# Fitting a nanobody to a bacterial UPF0235 protein

On the bacterial UPF0235 protein EDR02_08970, this nanobody covers one face of a C-terminal helix, nearby strands and the N-terminal segment, using mainly its CDR1 and CDR3 loops.

Target sequence: MRAILSDHPDGAVIEILCQPGAVRNELVGVHSDALKIRLSAPPERGRANRMLCGYVAEVLGVSRGDVRVQSGTRSRRKRLLVVAKSAKDVLVKVADALHRQA

Starting nanobody: QVQLVESGGGLVQAGGSLRLACIASGRTSLIQAMAWFRQAPGKEREFVAAIRWRGGTTYYGESVKGRFTISRDNAKNTVYLQMNRLKPEDTAVYFCAAELINFPDPSDEDVYYFWGQGTQVTVSS

Predicted starting complex, target first:
């Protein structure tokens, strides 16, 4: 099974399952071997990708430029690169955010 | 982060018992499951047992079912592995691991990002 979070030479990679057109941005949890995220952006891919990176940067407490789509720009299933963070650092921030939403 | 420290390993004769403990510290409120894995020399790491933090559902590898029992003490952030009727093939380093975001398969080692340093269990004939 592919890891949802993995280390990368430039940081960490997150496997994302994106659901645009929602009422608000929120973390859902682990679904289909990915972190499922609801986004309030319309389904237009450029808008959804920009909102996704911004939301993830907010969740992780990093700059918007530090979260980039690595692959899957035309897909609901995406890989995001988080610059200069380890997979463990990202995991803790995601877990903390899920805990606070509960 | 989360830190895990194992204890309770040692040398025991076949048929004997040992109880391992794993104490978690740090961001322990985020823990969703804890598990034991083991690795014998020259072999791949093998799933032994896991327990969900909420609800307490337990999972066991086939080679240990009926002999080993995983349990937890909520107040102490500690997971135990009671190992009974030990066999020489149970000889291994036993590792404790923790998972933080509620992955669906707690026997999959790839879902565990936090690991202890391990404790040696040796079962003599």
């Amino acid at each position: 099974m592919r890891a949802i979070l993995s280390d990368h030479p430039d940081g960490a990679v997150i496997e994302i399952l994106c659901q645009p057109g929602a009422v608000r941005n929120e973390l859902v949890g682990v679904h289909s071997d990915a972190l499922k995220i609801r986004l309030s952006a319309p389904p237009e891919r450029g808008r959804a990708n920009r909102m996704l990176c911004g939301y993830v940067a907010e969740v992780l407490g990093v700059s918007r430029g530090d979260v980039r789509v690595q692959s899957g720009t035309r897909s609901r299933r995406k890989r995001l690169l988080v610059v200069a963070k380890s997979a463990k650092d990202v995991l803790v921030k995601v877990a903390d955010a899920l805990h606070r939403q509960a | 982060q989360v830190q895990l420290v194992e204890s309770g390993g040692g040398l025991v004769q076949a048929g004997g018992s040992l109880r391992l403990a794993c104490i978690a510290s740090g961001r322990t409120s985020l823990i969703q499951a804890m598990a034991w894995f083991r690795q014998a020399p020259g072999k791949e790491r093998e799933f032994v047992a896991a327990i969900r933090w909420r609800g307490g559902t337990t999972y066991y590898g086939e080679s240990v079912k009926g002999r080993f029992t995983i349990s937890r003490d909520n107040a102490k952030n500690t997971v135990y592995l009671q190992m009974n009727r030990l066999k020489p093939e149970d000889t291994a380093v036993y590792f404790c691991a923790a998972e933080l975001i509620n992955f669906p398969d707690p026997s999959d080692e790839d879902v565990y990002y936090f690991w202890g340093q391990g404790t040696q269990v040796t079962v003599s004939s």

All structures and binding effects here are inferred by computation, not observed. Numbering runs sequentially along each chain, without an antibody scheme, and residues belong to the binder unless marked as the target's. Each variant is built on and compared with the reference, the best design so far.

## 1. Position 104

Does changing Pro104 to Leu improve complementarity with the target? No, predicted binding worsens sharply. This CDR3 proline only grazes target Val30, and leucine only grazes target Met1, so the contacts explain little.

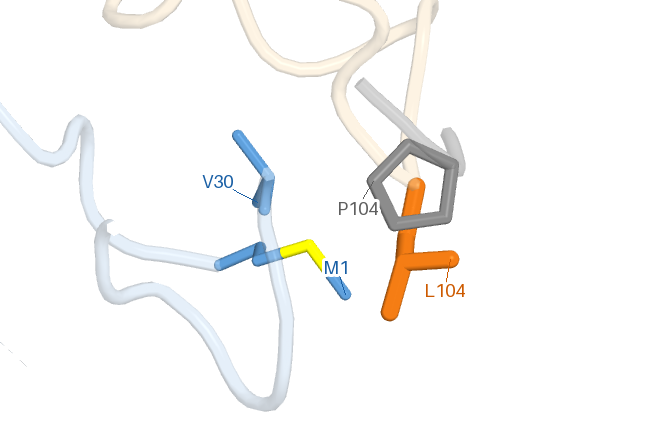
Pro104 to Leu near target Met1 and Val30, with the old side chain gray, the new one orange and target residues blue. These views use one predicted model apiece and draw its polar contacts as dashes; the text follows the consensus of the predictions, so the two can differ.

## 2. Positions 108 and 111

Do Asp108 to Pro and Val111 to Gly reduce affinity? No, the prediction stays about level, and the reference stands. Within CDR3, position 108 moves from target Met1 to target Arg2, while 111 has no lasting contact either way. Ile101 loses target Val30 at no evident net cost.

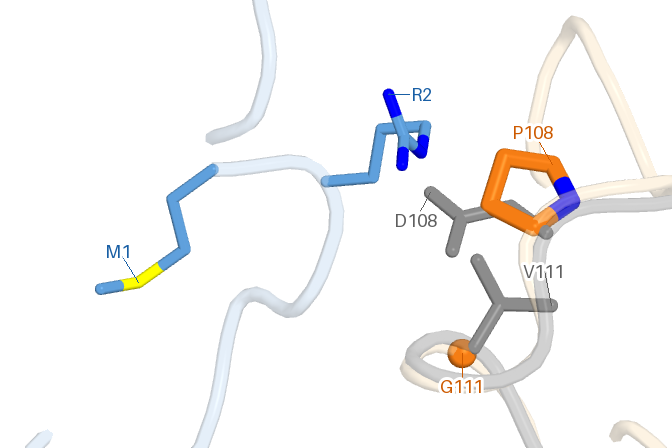
Asp108 to Pro and Val111 to Gly, with target Met1 and Arg2.

## 3. Positions 99 and 100

Would Glu99 to Met with Leu100 to Ile make the nanobody bind differently? Yes, far more weakly by prediction, with no reliable placement on the target. In the reference's CDR3, Glu99 makes no stable contact, but Leu100 rests on target Leu91 and Ala95. Isoleucine branches closer to the backbone and may fit that helix poorly.

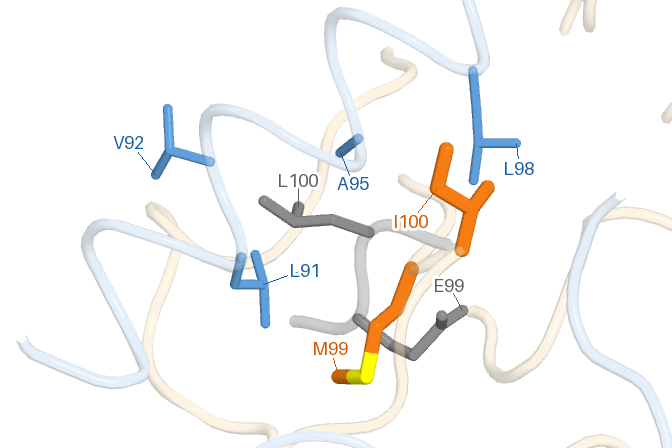
Glu99 to Met and Leu100 to Ile, with target Leu91, Val92, Ala95 and Leu98.

## 4. Position 108

Does Asp108 to Ser improve the fit? Yes, predicted binding improves, and this becomes the reference. Aspartate lies against target Met1, whereas serine hydrogen-bonds to its backbone. That bond, from a small, uncharged side chain, plausibly explains the gain.

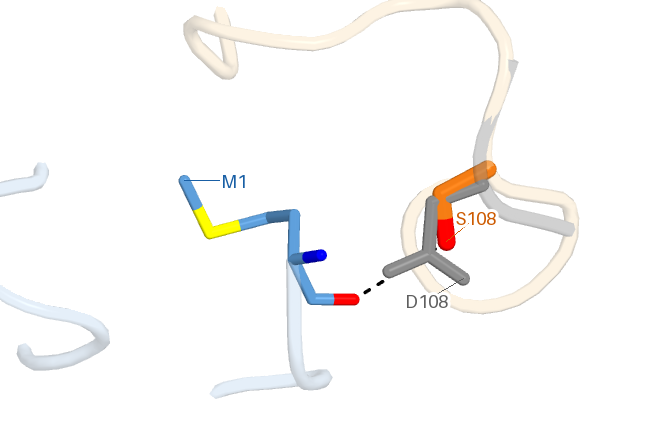
Asp108 to Ser beside target Met1.

## 5. Positions 30, 105 and 114

Do Leu30 to Ser, Asp105 to Glu and Phe114 to Ile lower affinity? Yes, steeply in the prediction, which finds no dependable binding position. CDR1's Leu30 ordinarily covers target Ala95, Asp96 and His99, and CDR3's Phe114 covers target Lys88, Leu91 and Val92. Shrinking both probably strips nonpolar packing from the helix, while Asp105 only brushes target Met1.

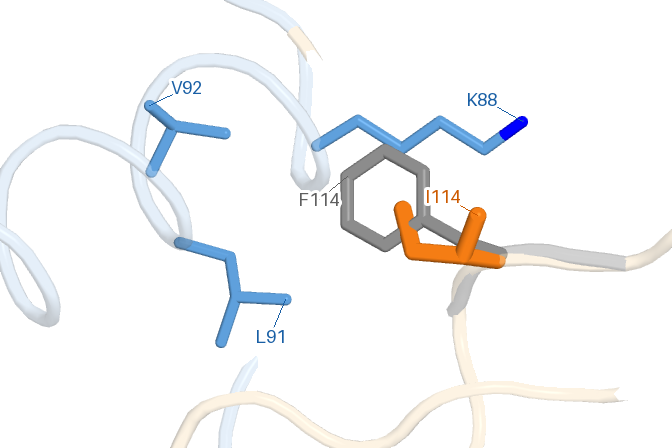
Phe114 to Ile, overlaid on the reference pose, with target Lys88, Leu91 and Val92.

## 6. Positions 100 and 108

Would Leu100 to Val with Ser108 to Ile alter binding? Yes, it is predicted to weaken. Valine still reaches target Leu91 and Ala95, but isoleucine trades serine's hydrogen bond for packing on target Met1. Ile101 loses target Val30 and Phe114 loses target Val92. New contacts, including a hydrogen bond from Gln32 to target His99, apparently fail to compensate.

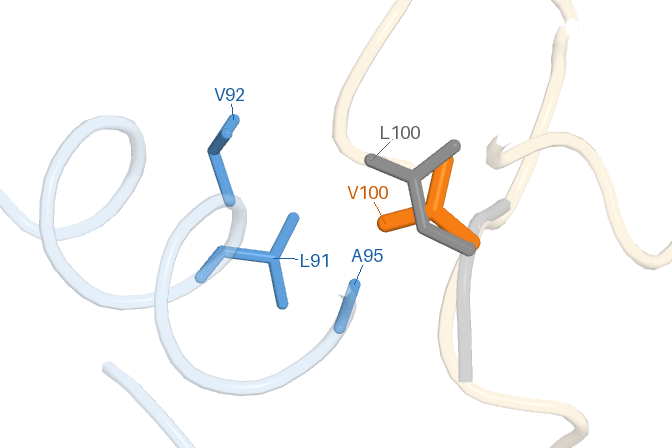
Leu100 to Val, with target Leu91, Val92 and Ala95.

## 7. Positions 30 and 114

Do Leu30 to Lys and Phe114 to Trp make a better match for the target? No, predicted binding falls heavily, and the placement becomes uncertain. Lysine puts a charge where leucine covers target Ala95, and tryptophan may be too bulky for phenylalanine's place by target Leu91 and Val92. Either could be responsible.

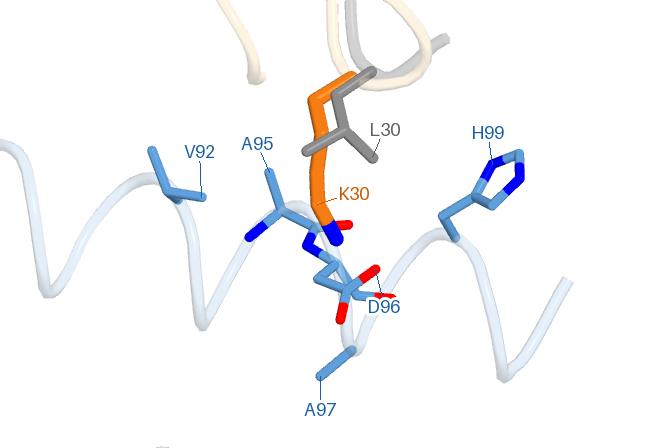
Leu30 to Lys, overlaid on the reference pose, with target Val92, Ala95, Asp96 and His99.

## 8. Positions 99 and 110

Do Glu99 to Met and Asp110 to Leu cost affinity? No, predicted affinity rises, and both enter the reference. CDR3's Asp110 skims target Met1 and Ala3, whereas leucine settles against target Met1 and Arg2. That packing may outweigh the loss of Ser108's hydrogen bond and some contact from Leu100 and Ile101. Met99 has no stable target contact but could help indirectly, and its tolerance here casts suspicion on Ile100 in variant 3.

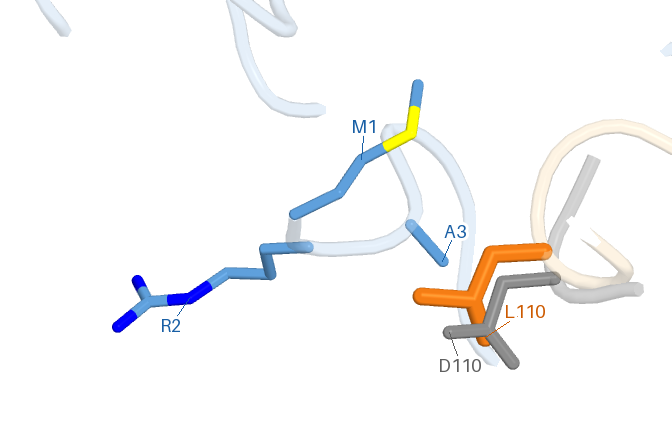
Asp110 to Leu, with target Met1, Arg2 and Ala3.

## 9. Positions 101 and 110

Would Ile101 to Gln with Leu110 to Glu change how well the nanobody binds? Yes, it is expected to bind far more weakly, with no trustworthy pose. CDR3's Ile101 sits among target Leu91, Val94, Ala95 and Leu98, where an amide would probably lack polar partners. Glutamate also removes the leucine covering target Met1 and Arg2.

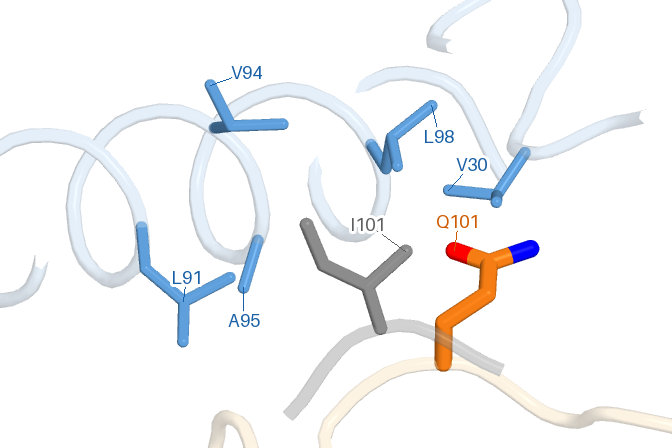
Ile101 to Gln, with target Val30, Leu91, Val94, Ala95 and Leu98.

## 10. Positions 30 and 101

Do Leu30 to Ile and Ile101 to Val improve complementarity? No, computed binding is much worse, and no convincing arrangement emerges. Both original residues lie against the helix around target Ala95. Their replacements remain hydrophobic, which suggests that shape or reach matters too.

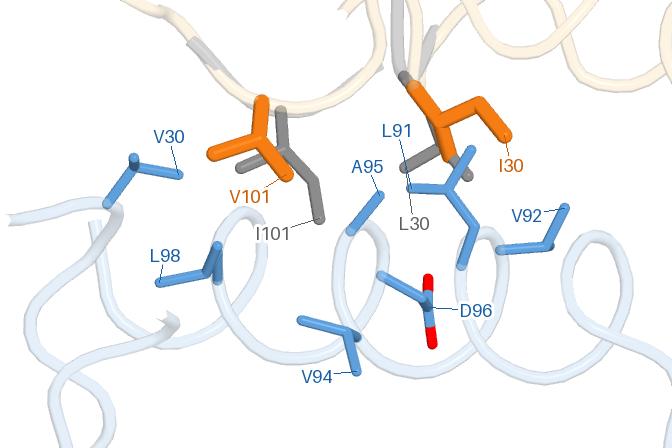
Leu30 to Ile and Ile101 to Val, overlaid on the reference pose, with target Leu91, Ala95, Asp96 and Leu98.

## 11. Positions 29 and 113

Do Ser29 to Ile and Tyr113 to Leu reduce affinity? Yes, the prediction drops. In CDR1, isoleucine presses on target His99, which serine hardly reaches. In CDR3, leucine keeps target Leu91 and adds target Ala87, but loses tyrosine's packing and backbone hydrogen bond at target Leu5. Losing that link to the strand is a likely cost.

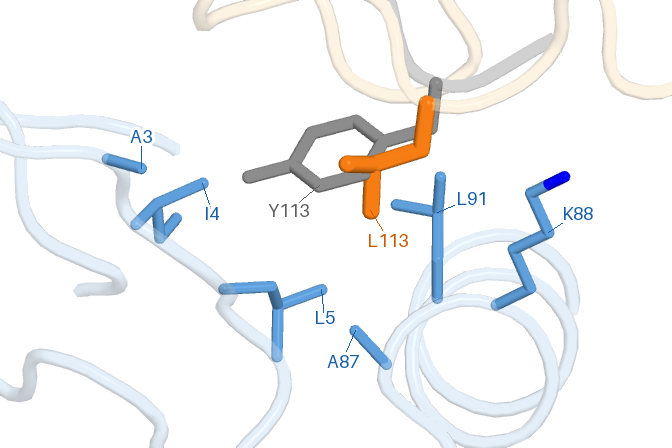
Tyr113 to Leu, with target Leu5, Ala87 and Leu91.

## 12. Positions 29, 103 and 104

Would Ser29 to Asp, Phe103 to Met and Pro104 to Glu make a difference? Yes, predicted binding strengthens, and all three join the reference. The contacts do not show why. Asp29 still only grazes target His99, and CDR3's Met103 covers target Ile4 and Val30 as phenylalanine does. Glu104, replacing a proline now without stable contact, even approaches the like charge of target Asp33.

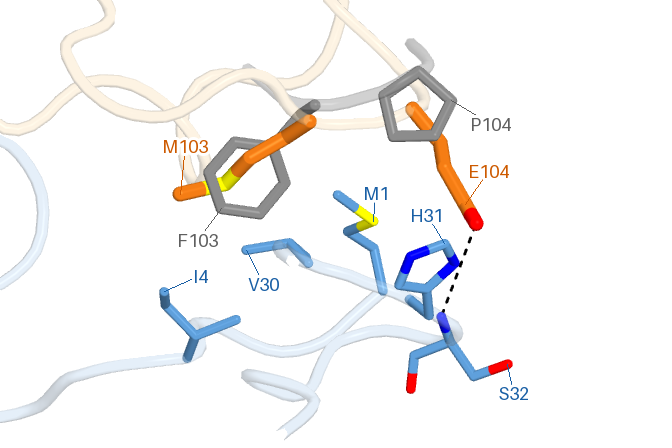
Phe103 to Met and Pro104 to Glu, with target Ile4, Val30, His31 and Ser32.

## 13. Positions 30, 100 and 111

Do Leu30 to Arg, Leu100 to Phe and Val111 to Phe improve the fit? No, predicted binding deteriorates badly, leaving the pose unresolved. In the reference, the leucines meet the helix and Val111 meets target Met1. Enlarging all three, and adding a charge at 30, may crowd the interface.

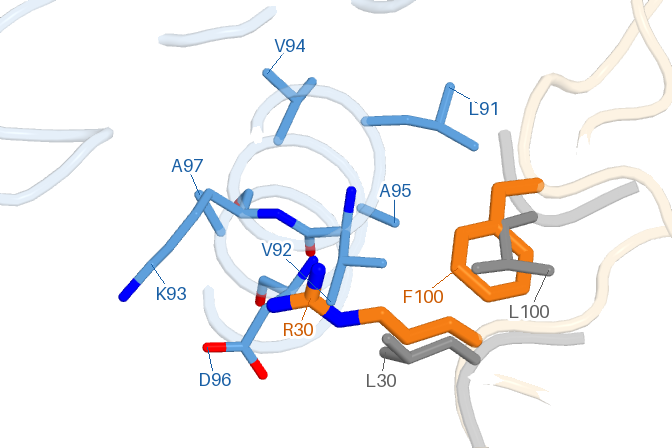
Leu30 to Arg and Leu100 to Phe, overlaid on the reference pose, with target Leu91, Val92, Ala95 and Asp96.

## 14. Position 101

Does Ile101 to Val lower affinity? No, predicted affinity is about the same, and the reference keeps isoleucine. Valine retains target Leu91, Ala95 and Leu98, although it loses target Val94 and Leu100 slips off target Leu91. This points to Ile30 as the trouble in variant 10, though the background has since changed.

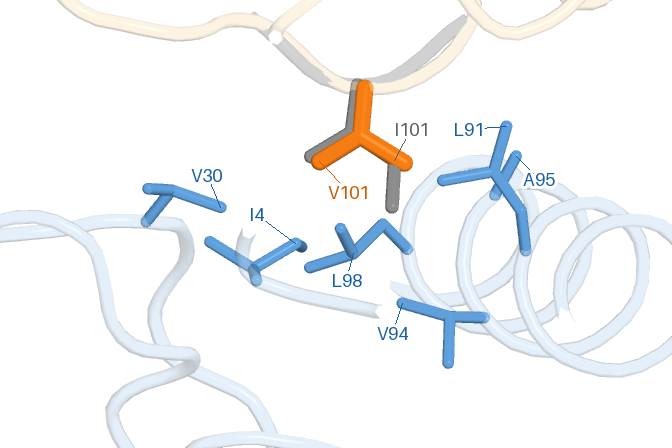
Ile101 to Val, with target Leu91, Val94, Ala95 and Leu98.

## 15. Positions 101, 103 and 105

Would Ile101 to Thr, Met103 to Phe and Asp105 to Asn affect binding? Yes, it is predicted to be far weaker. Threonine touches target Val30 and Ala95 but gives up target Leu91, Val94 and Leu98, and Phe114 also loses target Leu91. Phe103 keeps methionine's partners, while Asn105 loses a faint contact with target Met1. Since similarly sized valine is tolerated at 101, threonine's hydroxyl is the main suspect.

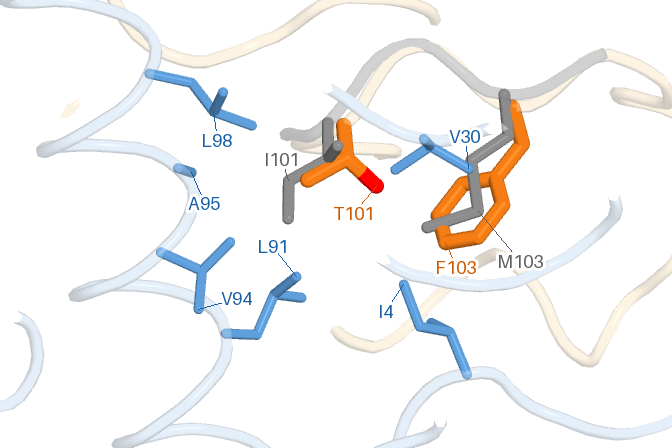
Ile101 to Thr and Met103 to Phe, with target Ile4, Val30, Leu91 and Ala95.

## 16. Positions 27, 108 and 113

Do Arg27 to Lys, Ser108 to Asn and Tyr113 to Asp improve complementarity? No, predicted binding worsens greatly. CDR1 loses Arg27's salt bridge to target Asp96, Asn108 leaves target Met1, and framework Gln1 loses its hydrogen bond to target Asp89. Asp113 forms a salt bridge with target Arg2 but abandons target Leu5, and the new bridge seems insufficient to offset these losses.

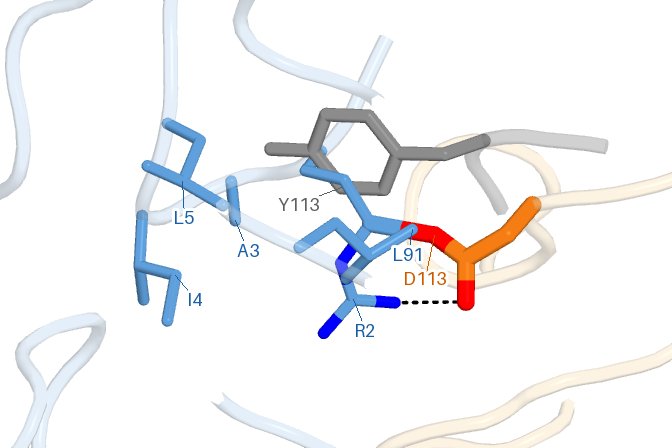
Tyr113 to Asp, with target Arg2, Leu5 and Leu91.

## 17. Positions 29, 99 and 110

Do Asp29 to Ser, Met99 to Asn and Leu110 to Ser reduce affinity? Yes, by a large predicted margin. Ser110 hydrogen-bonds to the backbone of target Met1 but gives up leucine's packing there and on target Arg2. Met103 also loses target Ile4, and Ser108 loses target Met1, suggesting a looser hold on the N-terminus. Neither Ser29 nor Asn99 makes stable contact, though indirect effects remain possible.

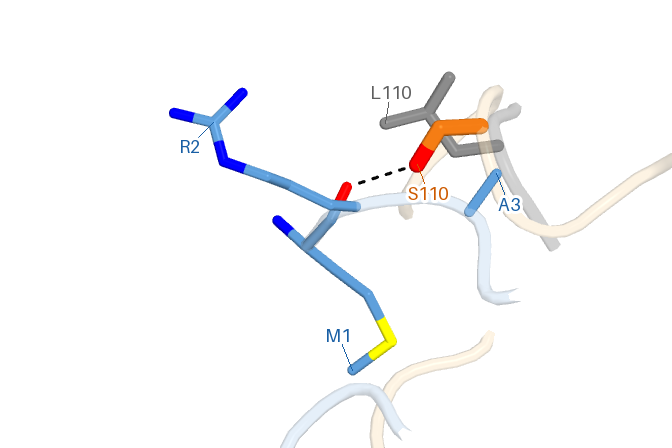
Leu110 to Ser, with target Met1, Arg2 and Ala3.

## What this target wants

Variant 12 is the best design overall, with a confidently modelled interface and far better predicted binding than the start. It carries Ser29 to Asp, Glu99 to Met, Phe103 to Met, Pro104 to Glu, Asp108 to Ser and Asp110 to Leu.

Final nanobody: QVQLVESGGGLVQAGGSLRLACIASGRTDLIQAMAWFRQAPGKEREFVAAIRWRGGTTYYGESVKGRFTISRDNAKNTVYLQMNRLKPEDTAVYFCAAMLINMEDPSSELVYYFWGQGTQVTVSS

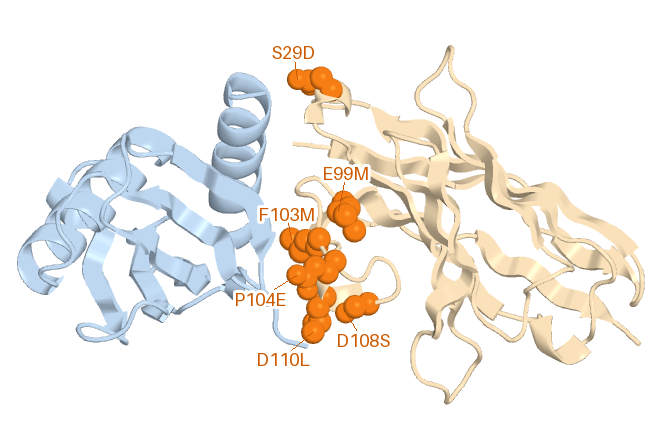
The final complex, with the target pale blue, the binder pale orange and side chains that differ from the start as orange spheres.

Along the target helix, the predictions favor well-fitted hydrophobic side chains: leucine at 30 and 100, isoleucine or valine at 101, and phenylalanine at 114. Near the target's N-terminus, they favor serine at 108, leucine at 110, and a nonpolar residue such as methionine at 103, covering target Ile4 and Val30. The best design also retains polar links from Tyr113 to target Leu5, Arg27 to target Asp96, and Gln1 to target Asp89.

Most replacements come in groups, so individual preferences remain inferences. Even so, the predictions argue against polar residues at 101 and 110, leucine at 104, reshaping positions 30, 100 or 114, and giving up Tyr113.